Student: The target is the preprotein translocase subunit TatB from a Clostridiaceae bacterium: MKQLNACGLSCPEPVLMVRNAVASGAETIEVKVDDPTPRENIIRFAENKGFKVSETQEDGVFVLMLTR

My starting design is an antibody Fv, numbered sequentially along each chain: VH: QVQLQQPGAELVQPGTSVRLSCKASGYTFTNYDIHWVKQRPGQGLEWIGEISPLFDLTNYNEKFKTKATLTVDKSSSTAYMQLSSLTSEDSAVYYCTRDSESTLAFAYWGQGTLVTVSA VL: DIQMTQSPASLSASVGETVTITCRASGNIDGFFAWYQQKQGKSPQLLVYNTKPYSDGVPSRFSGSESGTQYSLKINSLQPEDFGSYYCQHPGVIPYTFGSGTKLELK

Predicted structure:
């Protein structure tokens, strides 16, 4: 499982972290973001790459679990 | 240096198929998607679809789903697009393009292949 | 699908003028917007991602701005090499739709 922390990063950095993990062959990715905009962008990107996305929140942080 | 190399032109007959090539160099081929874009003479740009070489995963614009088939040959770092059942509507320049390292926008473009479907 | 409404369709201007072209998305595309330049007979070239020139090779006279779902490309002090066609695009939501284009012509 690949774990990413994109909290505090400006677009497009959160999505690029996920893109790079996918390109390296990761099939399970956990990514933390603290803003609705990167959250939405990561979900869209991951679904376009065949990932299923589940989400929880922990202390105002979105925790996205990407699996394929 | 990232390069996407396309043949300049293809002259084809209606009702046939053609396979367009896009040879990539200057980067690790499986790390980036290849996109295809259509431009008819004097017209705008239309996104046809994308292929993720690592997974052989394709996504198509619905308009082109029965017209175009995207494939790759990883051993030669080459992307292909087959256009089937050609009509005059398919006469256009077809570009292959790749996203940038720092955005999802299309930063690297082939020179385009002019497909002419003769009557 | 997200539609990209680009305006104007054509624009005549002189060297040295400042021009602005606009593109409105029919839905939320925050963080995934691009402007391309295409000179006659050439491939498109990425100019601006969101509001910033894509690379140091893009002249500083090109800048973008964003307000809600509306994006603008501003070209300060037009040069002869700036005439051609300009396209907006959202590259984040399939299908990755382009605007219909703006042809910038020498007056």

How does it sit on the target?

Tutor: The prediction finds no reliable placement, so its contacts are unknown. Every structure and outcome here is computed, with nothing measured in a lab.

Student: What does heavy-chain E50Q, in CDR-H2, do to predicted affinity?

Tutor: It reduces it. This candidate removes a negative charge, but it has no settled pose either, so contacts cannot explain the drop.

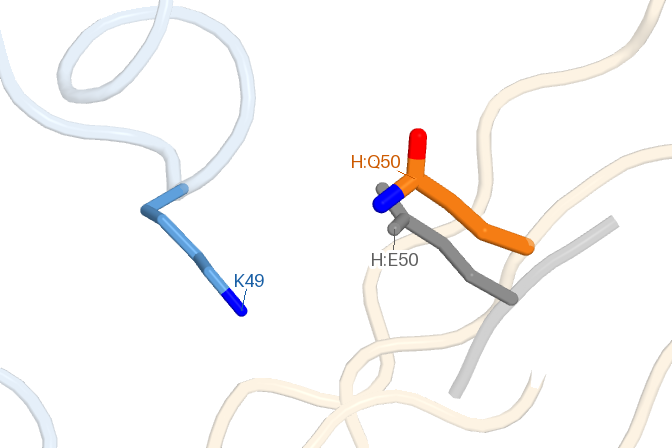
Heavy-chain E50Q near target K49, with the old side chain gray, the new one orange and target residues blue. These views use one predicted model apiece and draw its polar contacts as dashes; the discussion ignores those that don't recur across predictions.

Student: Describe the predicted change from light-chain I94S, in CDR-L3.

Tutor: Predicted affinity falls. Serine gives up hydrophobic surface, which may matter, though the placement remains uncertain.

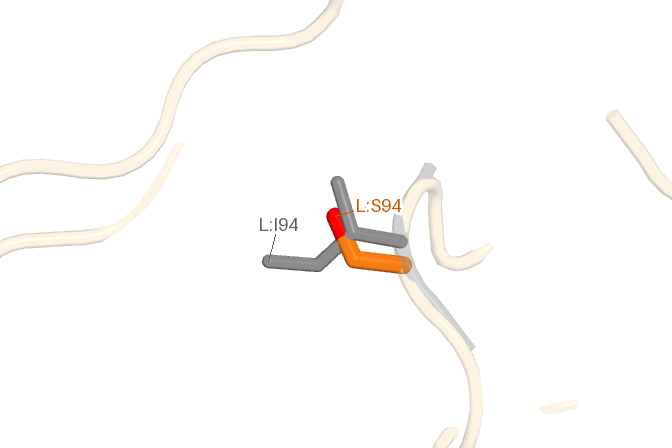
Light-chain I94S, with the old binder laid onto the new pose and no target residue close enough to draw.

Student: What happens with light-chain Y49I, in the framework?

Tutor: Binding probably deteriorates. An aromatic ring becomes a branched side chain, but there is no dependable pose to show why that costs anything.

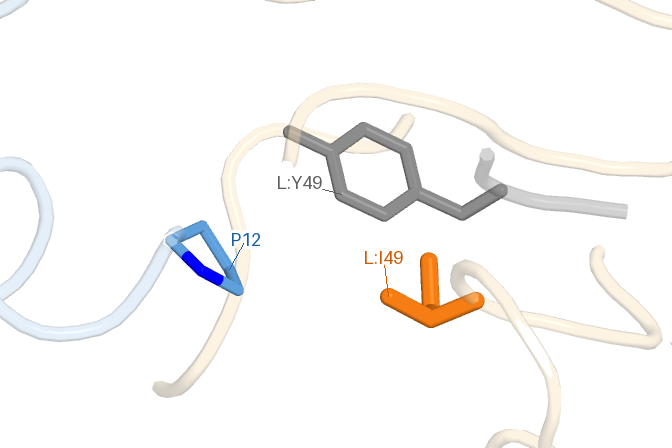
Light-chain Y49I near target P12.

Student: Does heavy-chain D33E, in CDR-H1, make a better or a worse binder?

Tutor: A worse one, by prediction. The pose stays unresolved. Since the charge is unchanged, the extra length may be responsible.

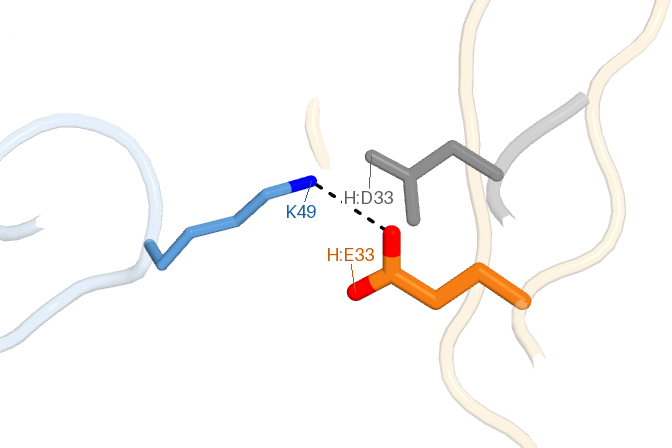
Heavy-chain D33E near target K49.

Student: Briefly: heavy-chain F55G, in CDR-H2, and binding?

Tutor: Little predicted effect, and still no firm placement. The ring seems to contribute little overall, and the starting design remains the running best.

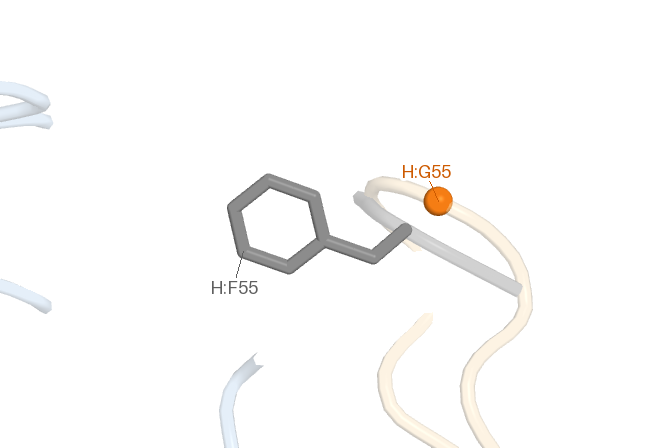
Heavy-chain F55G, with the old binder laid onto the new pose and no target residue within drawing range.

Student: Before I order heavy-chain L104D, in CDR-H3, does it hurt binding?

Tutor: Yes, predicted binding suffers. A charge is costly to bury where a hydrophobic side chain belongs, but without a trustworthy pose that is only a guess.

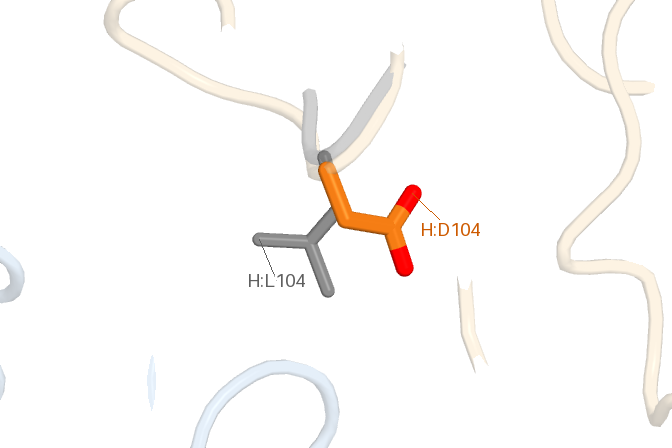
Heavy-chain L104D, with the old binder laid onto the new pose and no target residue near enough to show.

Student: What does heavy-chain N31D, in CDR-H1, do to predicted affinity?

Tutor: It reduces it. The substitution adds negative charge with little change in shape. The candidate finds no clear position, leaving the cause open.

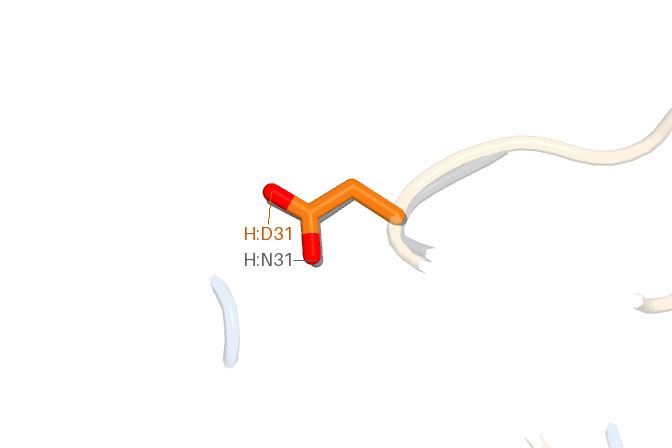
Heavy-chain N31D, with the old binder laid onto the new pose and no target residue close enough to draw.

Student: Describe the predicted change from heavy-chain F55L, in CDR-H2.

Tutor: Predicted affinity rises sharply, and a defined pose appears. Heavy-chain L55 rests against target K49 and R68, whose side chains have hydrocarbon stretches beneath their charged tips. Leucine plausibly fits where phenylalanine is too bulky and glycine offers nothing. This becomes the running best.

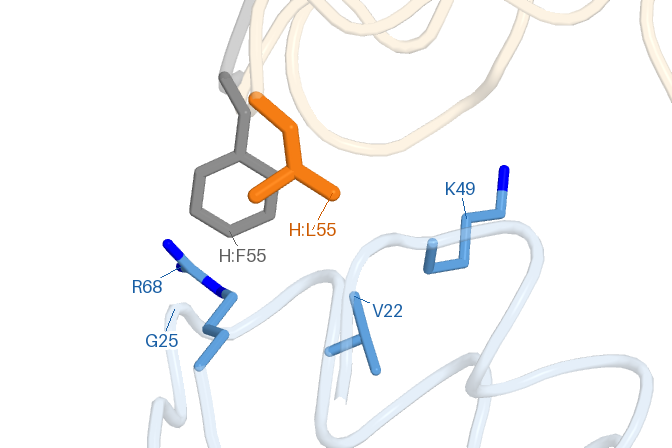
Heavy-chain F55L with target V22, G25, K49 and R68.

Student: In CDR-L1, light-chain D30 touches and hydrogen-bonds to target N41 and forms a salt bridge with R44, while lying near the like-charged E40. What happens with D30N?

Tutor: Binding probably improves. The asparagine lies against target T37 and N41, keeps a hydrogen bond to N41 and adds a backbone one. Relief from repulsion by E40, with the added contacts, seems to outweigh the lost salt bridge. The running best now carries both substitutions.

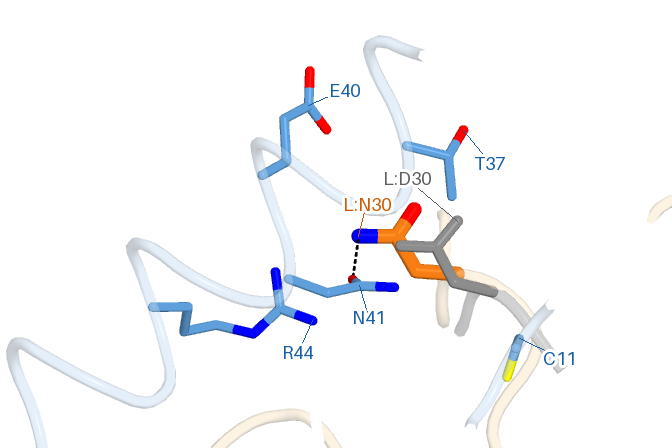
Light-chain D30N with target C11, T37, E40, N41 and R44.

Student: Heavy-chain S100, in CDR-H3, has a backbone hydrogen bond with target R19. Does S100N make a better or a worse binder?

Tutor: A worse one, as modelled. The asparagine only grazes R19. Heavy-chain L104 loses target V15, and hydrogen bonds go from heavy-chain S52 to target K49 and from light-chain N30 to target N41, the backbone one. Heavy-chain E50 and L55 gain contacts, apparently too little to compensate. The larger side chain may shift the loop.

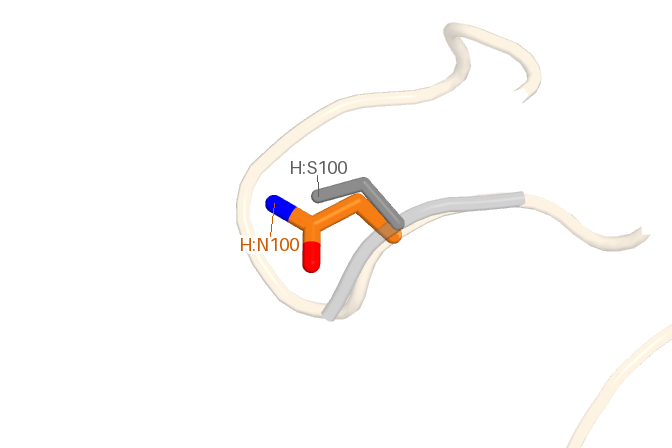
Heavy-chain S100N, with the old binder laid onto the new pose and no target residue within drawing range.

Student: Light-chain Y49 rests against target P12. Briefly: Y49R and binding?

Tutor: It impairs predicted binding severely. Arginine makes no lasting target contact. Heavy-chain E50 gains a salt bridge to target K49, but heavy-chain E101 loses its backbone bond with target R19, heavy-chain L104 leaves target V15, and light-chain F32 leaves target C11. Aromatic rings pack well on proline, and that support may steady the wider interface.

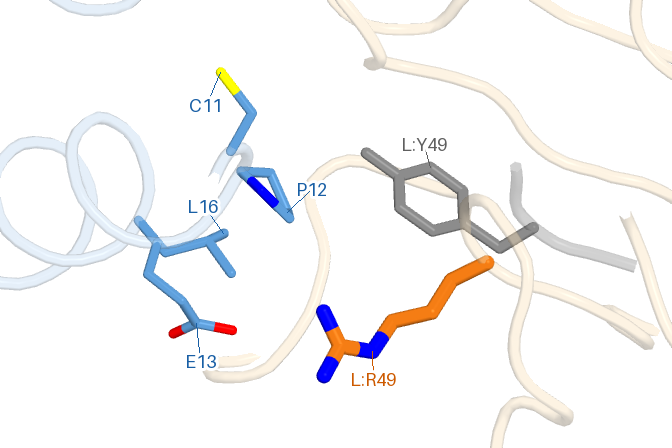
Light-chain Y49R with target C11, P12, E13 and L16.

Student: Before I order light-chain Y49V, at that same contact with target P12, does it hurt binding?

Tutor: Yes, predicted binding suffers badly, and the pose becomes uncertain. Isoleucine, arginine and valine all fall short here, which suggests that neither hydrophobicity nor length replaces the ring.

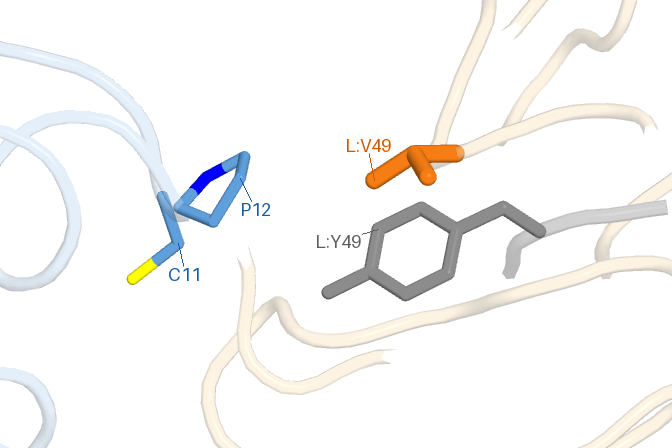
Light-chain Y49V with target C11 and P12.

Student: Light-chain Y96, in CDR-L3, only brushes target N48. What does Y96R do to predicted affinity?

Tutor: It reduces it greatly, leaving no reliable pose. So faint a contact does not explain that. The tyrosine might support the neighboring loops instead.

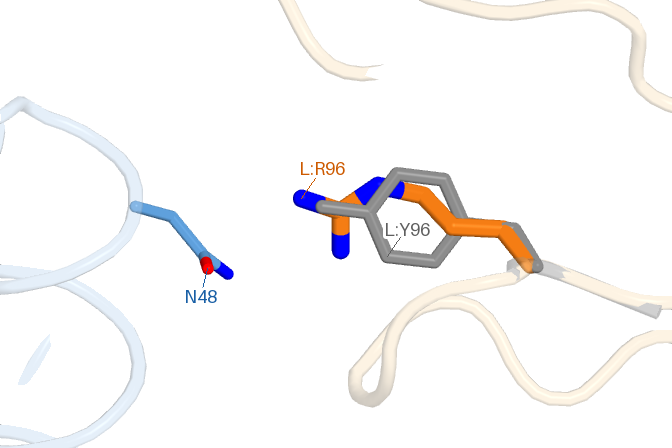
Light-chain Y96R near target N48, with the variant laid onto the earlier design's pose.

Student: Light-chain F32, in CDR-L1, lies against target C11, P12 and N41. Describe the predicted change from F32A.

Tutor: Predicted affinity falls steeply, and the placement is lost. Alanine is probably too small to cover this patch.

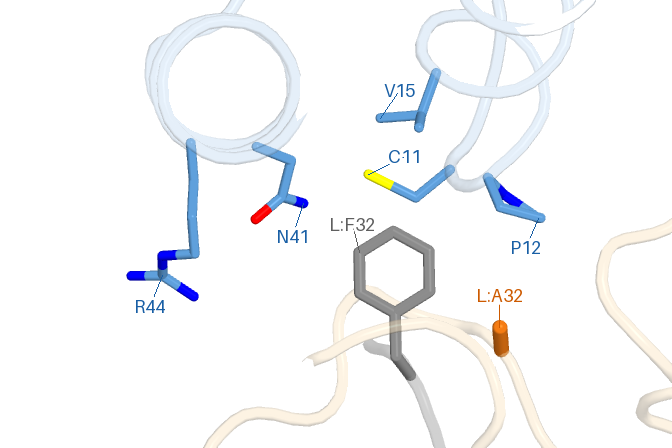
Light-chain F32A with target C11, P12, V15, N41 and R44.

Student: Heavy-chain L55 sits against target K49 and R68. What happens with L55E?

Tutor: Binding probably deteriorates a great deal, and no dependable pose remains. Despite the positive neighbors, the position seems to need leucine's hydrophobic fit more than an opposite charge.

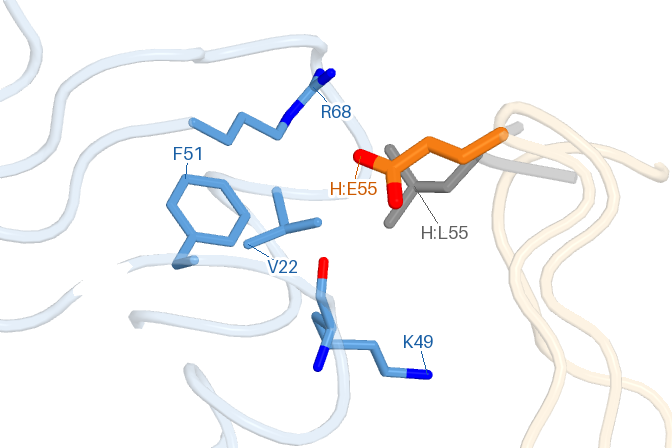
Heavy-chain L55E with target V22, K49, F51 and R68, the variant laid onto the earlier design's pose.

Student: Heavy-chain S102, in CDR-H3, lightly touches target P12, L16 and R19. Does S102L make a better or a worse binder?

Tutor: A much worse one, by prediction. Leucine touches the same residues just as lightly, while light-chain Y49 loses target P12 and light-chain N30 loses its backbone bond with target N41. The added bulk may nudge the light chain out of place.

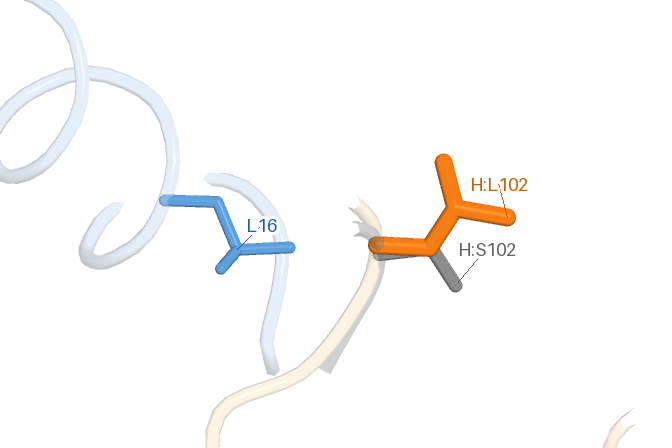
Heavy-chain S102L near target L16.

Student: Heavy-chain D99, in CDR-H3, forms a salt bridge with target R19. Briefly: D99S and binding?

Tutor: It impairs predicted binding heavily, and the pose is no longer clear. Serine cannot supply the charge, so that salt bridge is probably an anchor.

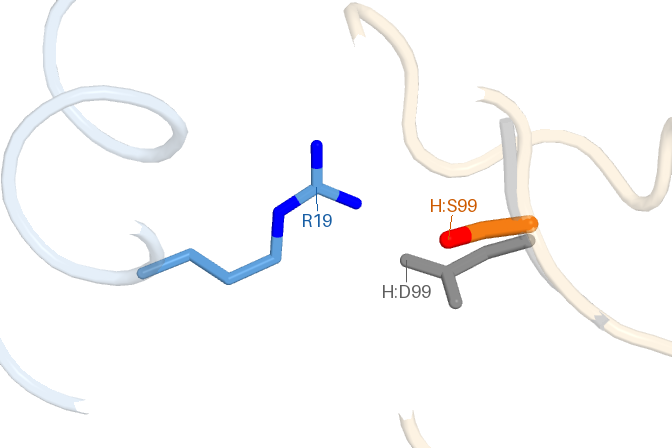
Heavy-chain D99S near target R19, with the variant laid onto the earlier design's pose.

Student: Before I order light-chain F32L, where the ring meets target C11, P12 and N41, does it hurt binding?

Tutor: No, it is predicted to help greatly. Leucine keeps those contacts and adds target V15. Heavy-chain E50 gains a salt bridge to target K49 as heavy-chain S52 loses its hydrogen bond there. Heavy-chain L55 gains a backbone bond with target R68, and heavy-chain E101 moves its backbone bond from target R19 to N20. Leucine seems to supply the bulk alanine lacks, in a better shape than the flat ring. This becomes the running best.

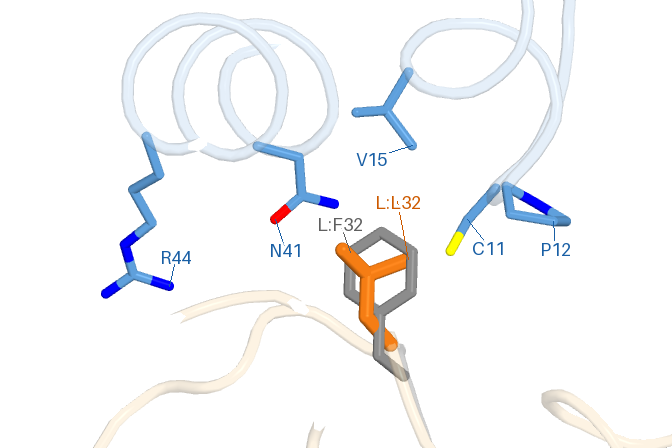
Light-chain F32L with target C11, P12, V15, N41 and R44.

Student: Which design is best overall?

Tutor: The one carrying heavy-chain F55L and light-chain D30N/F32L. It is predicted to bind far better than the start, with a confidently modelled interface: VH: QVQLQQPGAELVQPGTSVRLSCKASGYTFTNYDIHWVKQRPGQGLEWIGEISPLLDLTNYNEKFKTKATLTVDKSSSTAYMQLSSLTSEDSAVYYCTRDSESTLAFAYWGQGTLVTVSA VL: DIQMTQSPASLSASVGETVTITCRASGNINGLFAWYQQKQGKSPQLLVYNTKPYSDGVPSRFSGSESGTQYSLKINSLQPEDFGSYYCQHPGVIPYTFGSGTKLELK

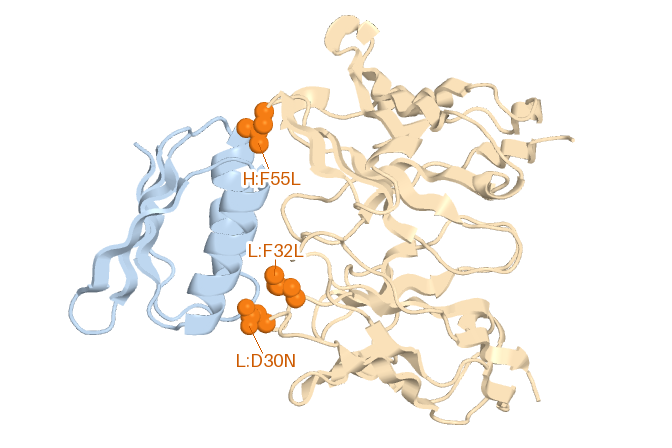
The whole final complex, with the target pale blue, the binder pale orange and the side chains that differ from the start as orange spheres.

Student: So what does this target want from a binder?

Tutor: The predictions favor medium-sized hydrophobic side chains at three spots: light-chain L32 on target C11, P12, V15 and N41; heavy-chain L104 on target V15, L16, R19 and F45; and heavy-chain L55 on target V22, K49 and R68. They also favor the ring of light-chain Y49 on target P12.

Acids are favored where they pair directly, heavy-chain D99 with target R19 and heavy-chain D33 and E50 with target K49. Beside target E40 and N41, the preference is for neutral light-chain N30, which hydrogen-bonds to both in the final model.

The predictions argue against enlarging heavy-chain S100 or S102, putting acids at heavy-chain 31, 55 or 104, or putting arginine at light-chain 49 or 96. They also disfavor serine in place of light-chain I94, which rests on target N48. At heavy-chain 55 and light-chain 32, leucine is favored over both phenylalanine and the very small residues tried.